The target is a Clp amino-terminal domain-containing protein from Actinomyces, annotated as a pathogenicity island component. The sequence used here may represent one domain of it.

Target sequence: MAGMDESAKTVLKDARAVARERGARNAEPLDVFVAALRTSPEVEALVGKPHQLSWEELAKEAAADTPRRGLGRLLPRPVGFDDRAKAASMRAVALAVDSDVSARHLAAAALEQDDARLNEYLVVRGTSWNRLVEILVS

The site combines a largely nonpolar helical surface, edged by charged side chains, with the target's amino-terminal segment. The binder is a 66-residue minibinder. All structures and binding outcomes that follow are computed, and none has been measured.

Starting binder sequence: MTKAERQLEKDKEMVKSIDDEEYRQEAQDYLNQNAGAILAGDEPAIQRIGDTLFEIFLFVLAHRKS

Predicted structure:
């Protein structure tokens, strides 16, 4: 029966921080993937470094796409998760066969949400979300 | 299916994903008590309800024995 290890807890906590830094009310799958890259040495080693992915560039892409809400960054209210990020968290449980949910499962589940901004970035880096998911869950 | 009905279905799926019988039942009761607000399209309530269910899901997942 799968639980959640410290790497996964860290990813989910940091995904809220990534979203808050760009002024969003909710973390999206892209924020989860950024959090996984920037907080998990394992995710960085498995997919980040080999494909020269930059969490900073991805965070910048997400920030550029965020409607101006200024108040979201100033309010003391906790950042939530959008429906797709929630679905990714549920999916990560299914991906963690016979193990705790870890950062790599959350990264894979976030990739499966098929975010156009992330997909375009990956194509530029010579890969695809399908390939990265296979690496992360193998 | 309406947007509100789709949202209610997403919340039901979240409840089913809670892997603890007591917490799952509490989440189901909470959803039943609040389904009317979801179907009425009360957006602040929809956000609050979805967030509450997700926090229960994460709590149960984080506190399960490996």
């Amino acid at each position: 029966m799968a639980g959640m290890d410290e790497s996964a807890k860290t990813v989910l906590k940091d995904a809220r921080a990534v979203a808050r830094e760009r002024g969003a009310r909710n973390a999206e799958p892209l924020d989860v993937f950024v959090a996984a890259l920037r907080t998990s040495p394992e995710v960085e080693a498995l997919v980040g470094k080999p494909h020269q992915l930059s969490w900073e560039e991805l965070a910048k892409e997400a920030a550029a796409d965020t409607p101006r809400r200024g108040l979201g960054r100033l309010l003391p209210r906790p950042v939530g998760f959008d429906d797709r990020a929630k679905a990714a968290s549920m999916r990560a449980v299914a991906l963690a066969v016979d193990s705790d949910v870890s950062a790599r499962h959350l990264a894979a589940a976030a990739l499966e949400q098929d975010d156009a901004r992330l997909n375009e970035y990956l194509v530029v880096r010579g890969t695809s979300w399908n390939r990265l998911v296979e690496i992360l869950v193998s | 299916m309406t947007k509100a009905e789709r949202q209610l279905e997403k919340d039901k799926e979240m409840v089913k994903s809670i892997d603890d019988e007591e917490y799952r039942q509490e989440a189901q009761d909470y959803l039943n008590q609040n389904a009317g607000a979801i179907l009425a399209g009360d957006e602040p309530a929809i956000q609050r309800i979805g967030d509450t269910l997700f926090e229960i899901f994460l709590f149960v997942l984080a506190h399960r024995k490996s």

The binder's third helix supplies most of the initial interface. Its Phe54 lies against target Phe81, Lys86 and Ser89, its Phe57 against Ser89, Met90 and Val93, and its Leu61 against Gly3, Met4, Val93 and Val101. From the first helix, binder Met14 and Ser17 meet target Met90. Binder Lys10 and Asp51 form salt bridges with target Asp83 and Lys86, respectively, while Arg64, in the binder's tail, reaches target Met1 and Ala2. Each variant is made from the running best, initially this design, and compared with it.

Carrying M14Q+D19L+A62Y, the binder is predicted to be much weaker than the running best. Originally, binder Met14 rests on target Met90, while Asp19 in a loop and Ala62 in the third helix only graze the target's amino-terminal region. The variant yields no reliable model of the complex. A polar amide may be a poor substitute for methionine beside Met90, although any of the three replacements could be responsible.

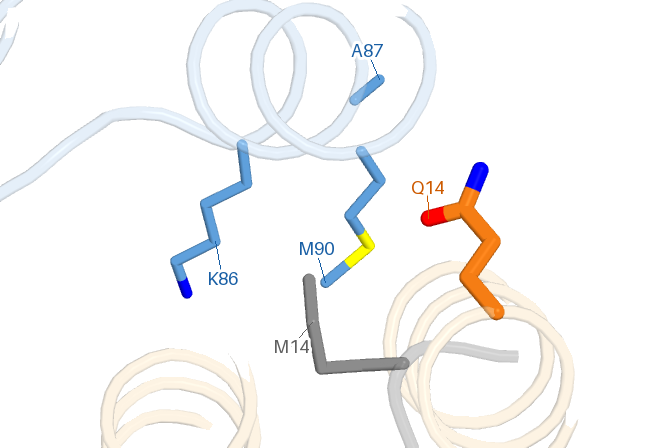
M14Q near target Lys86, Ala87 and Met90, with the old side chain in gray, the new one in orange and target residues in blue. Here and below, any dashes link polar atoms that lie close in one sampled model; the discussion ignores those that don't recur across predictions.

Q7W+F57D is expected to weaken binding greatly. Binder Gln7, in the first helix, hardly reaches target Asp83, whereas Phe57 covers target Ser89, Met90 and Val93. The variant cannot be placed with confidence. Aspartate at 57 is the likelier cause, since it removes a broad ring and offers a charge, costly to strip of water, to a mostly nonpolar patch.

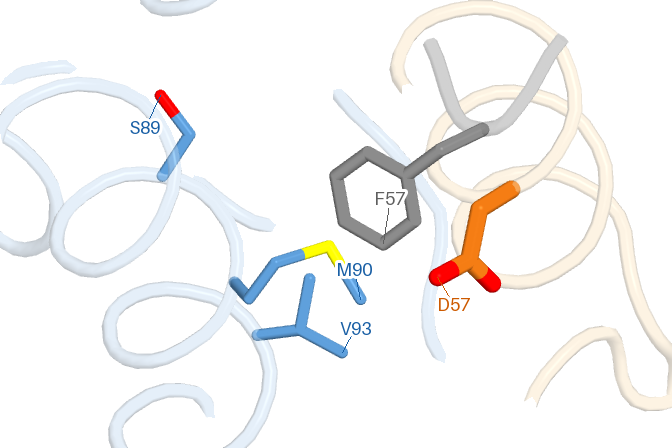
F57D beside target Ser89, Met90 and Val93.

In the A4G+E9A+A62W variant, the predicted interaction with the target is strengthened. Binder positions 4 and 9 make no consistent contact before or after. At 62, however, an alanine that merely brushes target Met4 and Lys9 becomes a tryptophan lying against both and against Lys13, with a hydrogen bond from its backbone to Lys9. Lysine's long hydrocarbon stem can make a good seat for an aromatic ring, so Trp62 is a plausible, though not isolated, source of the gain. In the tail, binder Ser66 gains a hydrogen bond to target Asp100, and Arg64 trades contact with target Ala2 for Gly3. All three replacements are carried forward.

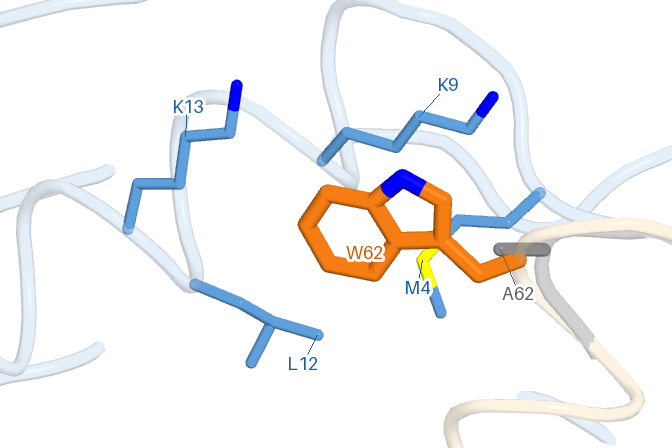
A62W with target Met4, Lys9, Leu12 and Lys13.

With D19T+F57W, the binder is predicted to hold the target about as well as before. Binder Trp57 covers the same target residues as phenylalanine, Ser89, Met90 and Val93, and Leu58 gains contact with target Met4. Meanwhile, Thr19 gives up the contact that aspartate makes with target Met1, and binder Ser17 leaves target Met90. The patch evidently accommodates a larger ring, but gains and losses may cancel. The running best is unchanged.

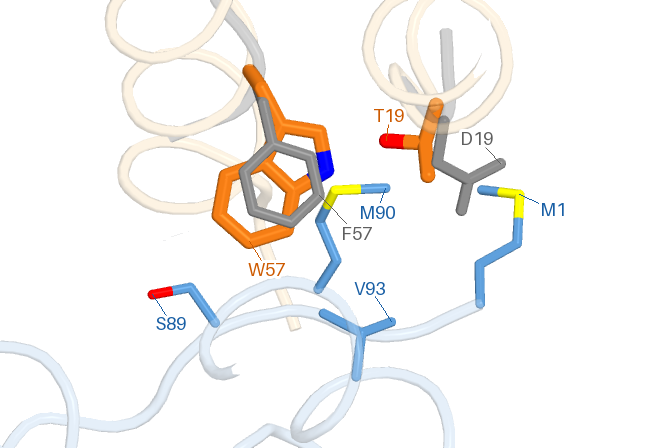
D19T+F57W with target Met1, Ser89, Met90 and Val93.

Carrying S17G+L61W+W62A, the binder is probably far weaker than the running best, and no dependable bound arrangement is computed. Returning to alanine at 62 removes the ring from target Met4, Lys9 and Lys13. Tryptophan may also be too bulky for the space Leu61 occupies among target Gly3, Met4 and Val93, while glycine at 17 removes a side chain that meets target Met90 and may loosen the first helix.

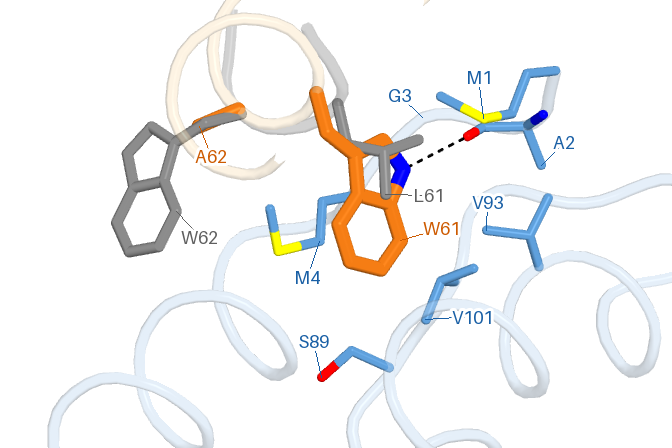
L61W+W62A amid target Met1, Ala2, Gly3, Met4, Ser89, Val93 and Val101.

Q7Y+S17K+L58R is expected to weaken binding sharply. Beforehand, binder Gln7 skims target Asp83, Ser17 meets Met90, and Leu58 lightly touches Met4 and Leu12. The variant's position on the target is uncertain. One reasonable inference is that lysine and arginine both bring charge to nonpolar neighbors, with Arg58 perhaps also repelled by target Arg16.

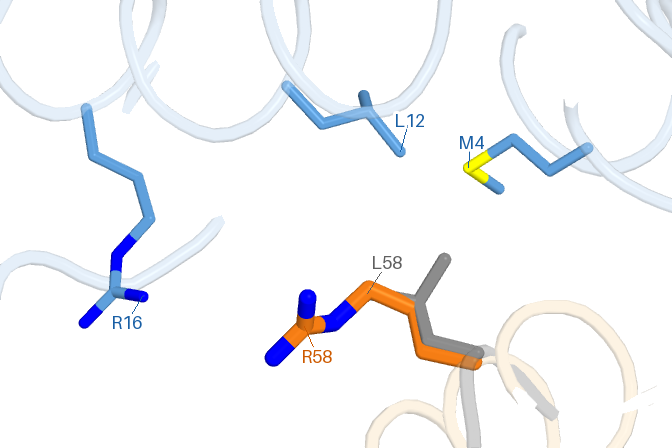
L58R near target Met4, Leu12 and Arg16.

In the E13M+F54M variant, the modelled interaction is greatly weakened. Binder residue 13 stays at the fringe of target Met90. Met54 keeps target Phe81 and Lys86 but loses Ser89, and two salt bridges disappear, from binder Asp51 to target Lys86 and from binder Glu55 to target Arg16. A new hydrogen bond between binder Gln7 and target Asp83 does not compensate. Flexible methionine may brace this region less well than a flat, rigid ring.

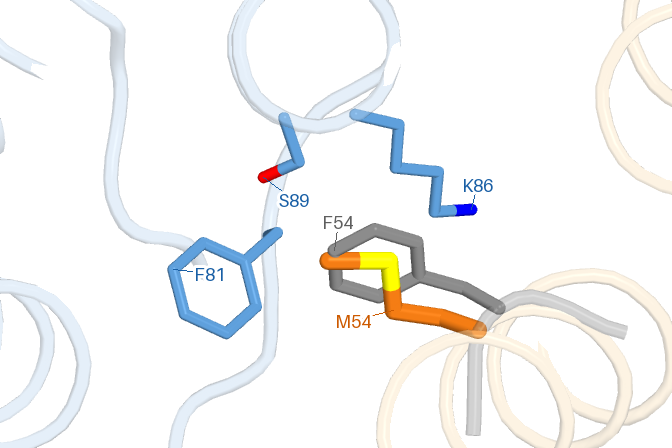
F54M against target Phe81, Lys86 and Ser89.

With E55K+F57W, the binder is predicted to bind the target more avidly. Trp57 again covers target Ser89, Met90 and Val93, and binder Leu58 again settles on target Met4, while binder Ser17 and Leu61 lose contact with target Met90 and Val93, respectively. Surprisingly, Lys55 abandons glutamate's salt bridge with target Arg16 and finds no regular partner. Since F57W gives no net gain alongside D19T, the difference may lie in Lys55 or in keeping Asp19; the contacts do not settle it. This variant becomes the running best.

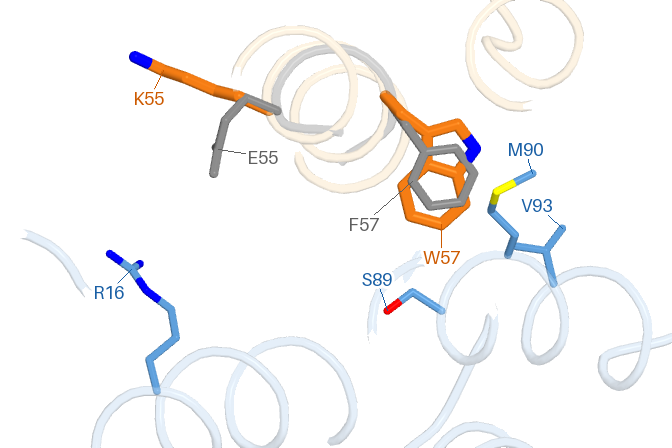
E55K+F57W with target Arg16, Ser89, Met90 and Val93.

Carrying F54Q+W57H, the binder is predicted to be far weaker than the running best. These two binder rings sit a helical turn apart and together span the target from Phe81 to Val93. Glutamine and histidine are smaller and more polar than the residues they replace, so much nonpolar burial is probably lost. No credible complex emerges.

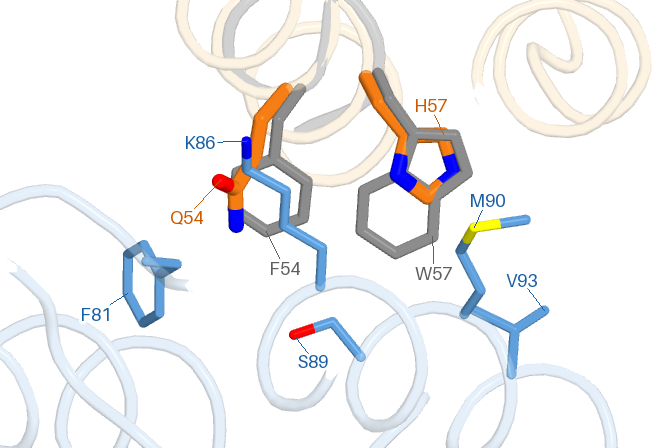
F54Q+W57H, laid onto the earlier design's pose, with target Phe81, Lys86, Ser89, Met90 and Val93.

G50Q+L61M is expected to weaken binding. In the third helix, Gln50 only brushes target Asp83 and Lys86, while Met61 adds target Gly3 to leucine's contact with Met4. Binder Trp57, Trp62 and Arg64 also gain neighbors, but the salt bridge from binder Lys10 to target Asp83 is lost. A side chain at 50 may disturb that pairing, and the extra contacts evidently do not make up for it.

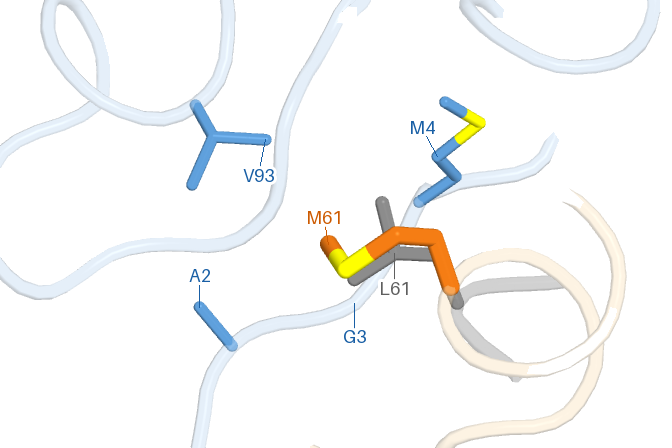
L61M near target Ala2, Gly3, Met4 and Val93.

In the M14K+F54L variant, the computed interaction is severely weakened, and the binder has no well-defined placement. Lysine brings a charge to where binder Met14 meets target Met90. Leucine keeps position 54 hydrophobic but lacks the flat face that phenylalanine presents to target Phe81, Lys86 and Ser89. Either change could account for the result.

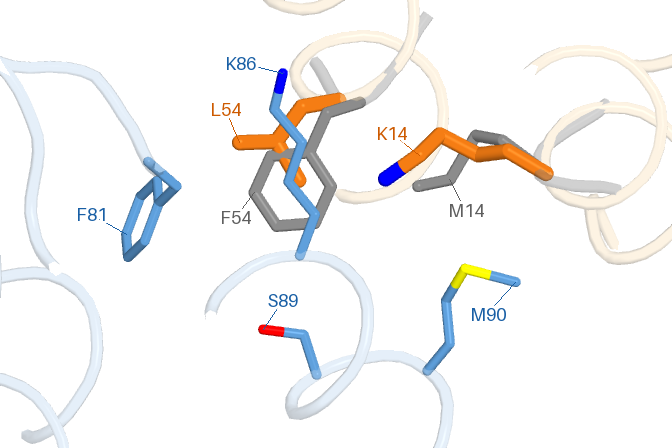
M14K+F54L, laid onto the earlier design's pose, with target Phe81, Lys86, Ser89 and Met90.

With D19H+G50D+R64N, the binder may well bind less avidly, according to the prediction. Binder His19 lies more closely on target Met1 than aspartate does. Asn64 exchanges arginine's contact with target Gly3 for Met1 and a hydrogen bond to the backbone of Ala2, and binder Leu61 and Trp62 extend their contacts. However, Asp50 puts a negative charge close to target Asp83, a repulsion that could outweigh these additions.

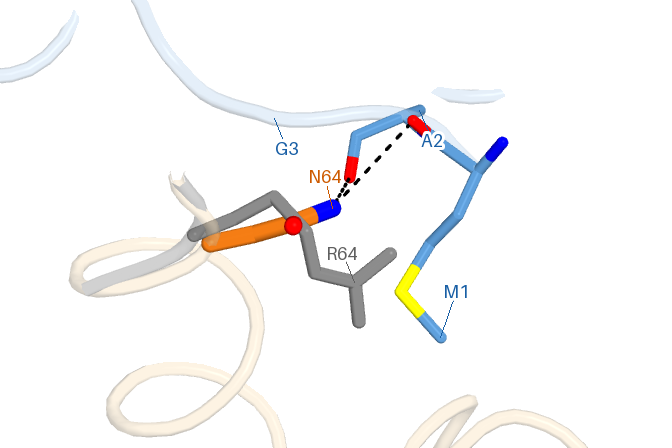
R64N beside target Met1, Ala2 and Gly3.

Carrying M14F+S17M+R64F, the binder is expected to be much weaker than the running best. Binder Phe14 and Met17 both contact target Met90, and Phe64 lies on target Met1 instead of Gly3. Although binder Leu61 gains contacts, Lys10 loses its salt bridge to target Asp83 and Leu58 loses target Met4. Added bulk around Met90 may displace the helices enough to spoil the fit elsewhere.

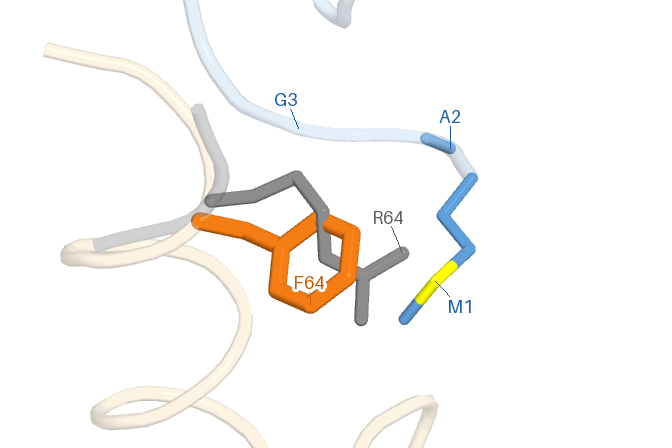
R64F next to target Met1, Ala2 and Gly3.

M14E+E43K is expected to weaken binding substantially. Binder position 43 has no lasting contact with either charge. Glu14 still lies against target Met90, but the binder as a whole shifts on the target. A carboxylate beside a nonpolar side chain is a plausible cause, though an indirect effect of the charge reversal at 43 cannot be excluded.

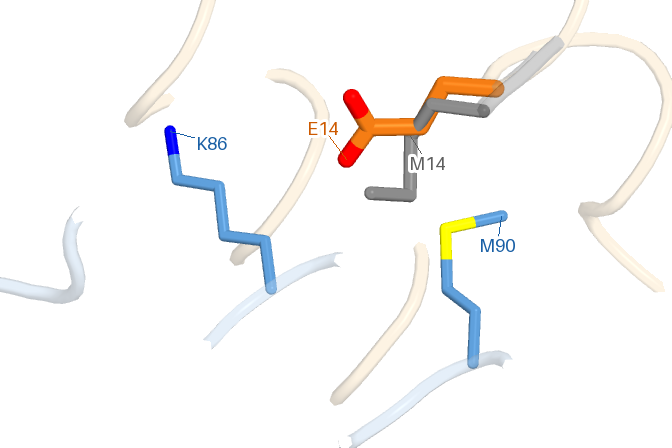
M14E with target Lys86 and Met90.

In the E13W+D19E+F54W variant, the predicted interaction is much weaker, with no trustworthy model of the complex. Binder Glu13 and Asp19 are only marginally in touch with target Met90 and Met1, which directs suspicion toward position 54. Tryptophan, although accepted at 57, may not fit the space among target Phe81, Lys86 and Ser89.

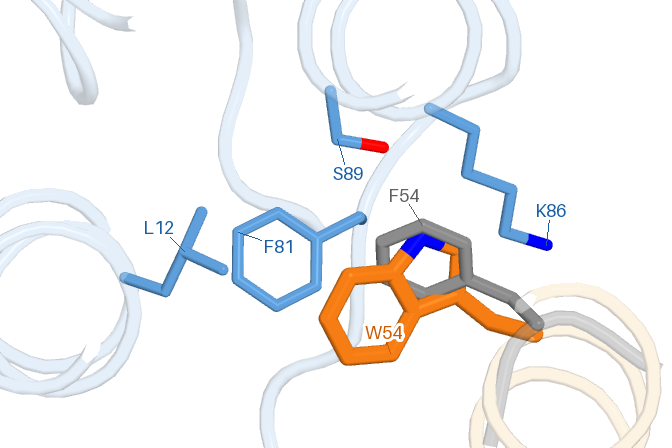
F54W among target Leu12, Phe81, Lys86 and Ser89.

With S17Y+G50E+R64M, the binder is predicted to bind far less avidly. Binder Tyr17 makes fuller contact with target Met90 than serine does, and Leu61 gains target Gly3. Met64, however, loses arginine's hold on Gly3 and only skims target Met1 and Ala2. Glu50, like Asp50 before it, brings negative charge near target Asp83, again suggesting repulsion.

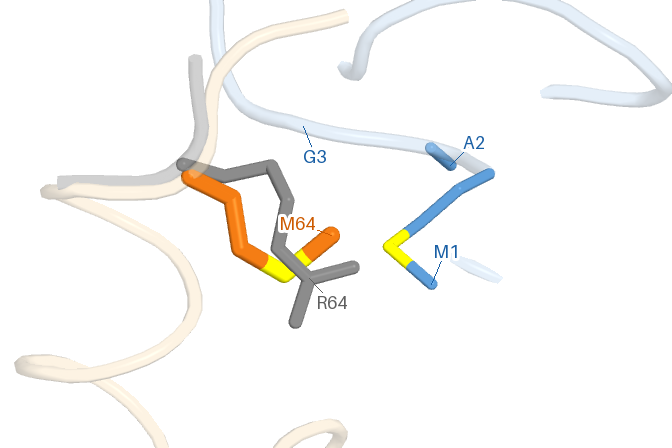
R64M alongside target Met1, Ala2 and Gly3.

Carrying F54M+R64L, the binder is probably much weaker than the running best, and the prediction settles on no convincing complex. The replacements remove the binder's ring from target Phe81, Lys86 and Ser89 and its arginine from target Gly3. Methionine at 54 has now accompanied a large predicted loss with two different partners, strengthening the case for phenylalanine.

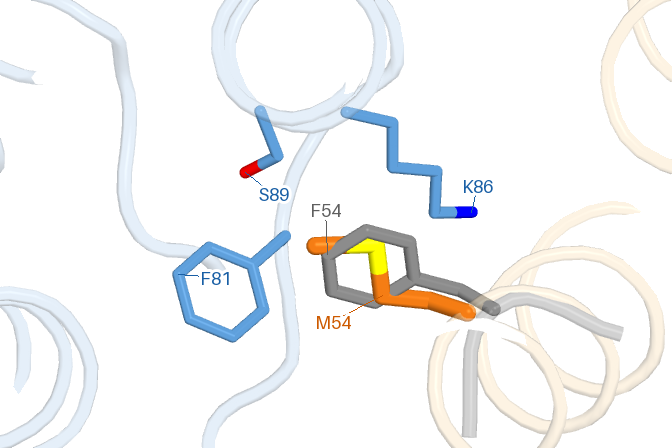
F54M near target Phe81, Lys86 and Ser89.

K10H+D19W+F54Y is expected to weaken binding greatly. Binder Tyr54 preserves phenylalanine's contacts and adds a hydrogen bond to target Ser89. But His10, shorter than lysine and mostly uncharged, gives up the salt bridge to target Asp83, and Trp19 finds no stable contact. Target Gly3 also loses binder Arg64, while gaining Leu61. The lost charge pair may be decisive, or the new hydroxyl may cost more to bury than its bond repays.

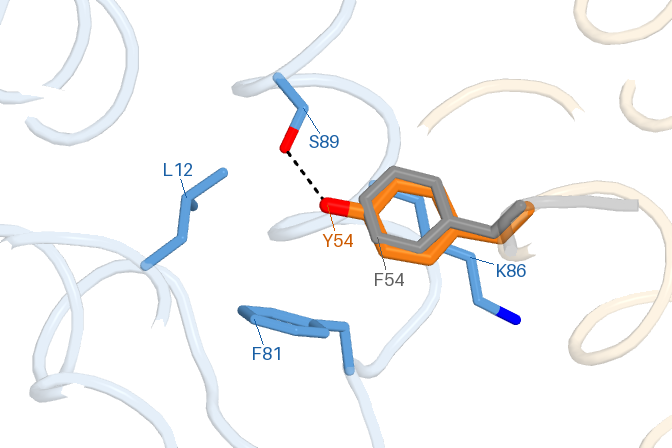
F54Y with target Leu12, Phe81, Lys86 and Ser89.

In the M14L+R64Q variant, the modelled interaction is greatly weakened. Binder Leu14 still meets target Met90, and Leu61 gains target Gly3 and Val93, while Gln64 only grazes target Met1, Ala2 and Gly3. These modest changes do not explain so large a loss. Methionine's unbranched shape or arginine's reach and charge may matter in ways the contacts do not reveal.

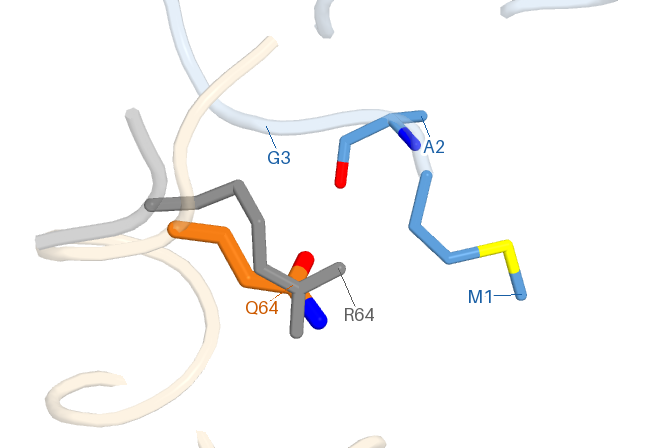
R64Q close to target Met1, Ala2 and Gly3.

The best design overall carries A4G+E9A+E55K+F57W+A62W. It is predicted to bind better than the starting design, and its interface is modelled with confidence.

Final binder sequence: MTKGERQLAKDKEMVKSIDDEEYRQEAQDYLNQNAGAILAGDEPAIQRIGDTLFKIWLFVLWHRKS

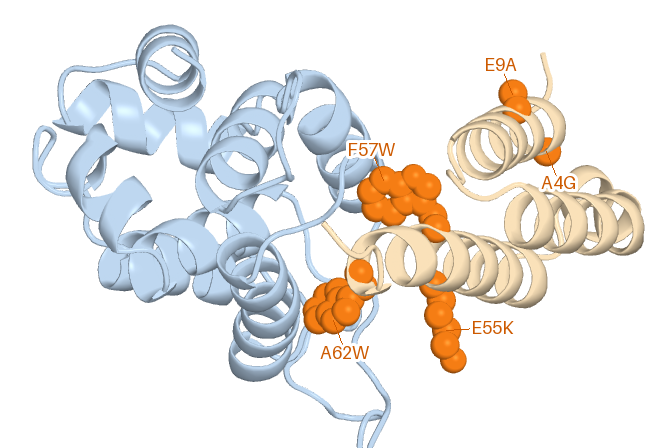
The final complex, with the target in pale blue, the binder in pale orange and side chains that differ from the start as orange spheres.

For this target, the predictions favor a helix presenting three aromatic side chains: phenylalanine at 54 against target Phe81, Lys86 and Ser89; tryptophan or phenylalanine at 57 over Ser89, Met90 and Val93; and tryptophan at 62 along Lys9 and Lys13. Between them, binder leucines at 58 and 61 cover target Met4, with Leu58 also reaching Leu12. Binder Met14 on target Met90 and Arg64 beside target Gly3 are best retained, as are the salt bridges from binder Lys10 to target Asp83 and from binder Asp51 to target Lys86. The bridge to target Arg16 appears dispensable.

The predictions disfavor charged or polar residues at binder positions 14, 57 and 58, acids at 50, extra bulk at 17 or 61, and every substitute tried for Phe54, even close relatives. Because replacements always come in groups, each preference remains an inference. Together they suggest that well-fitted side chains and matched charges count for more here than additional contacts alone.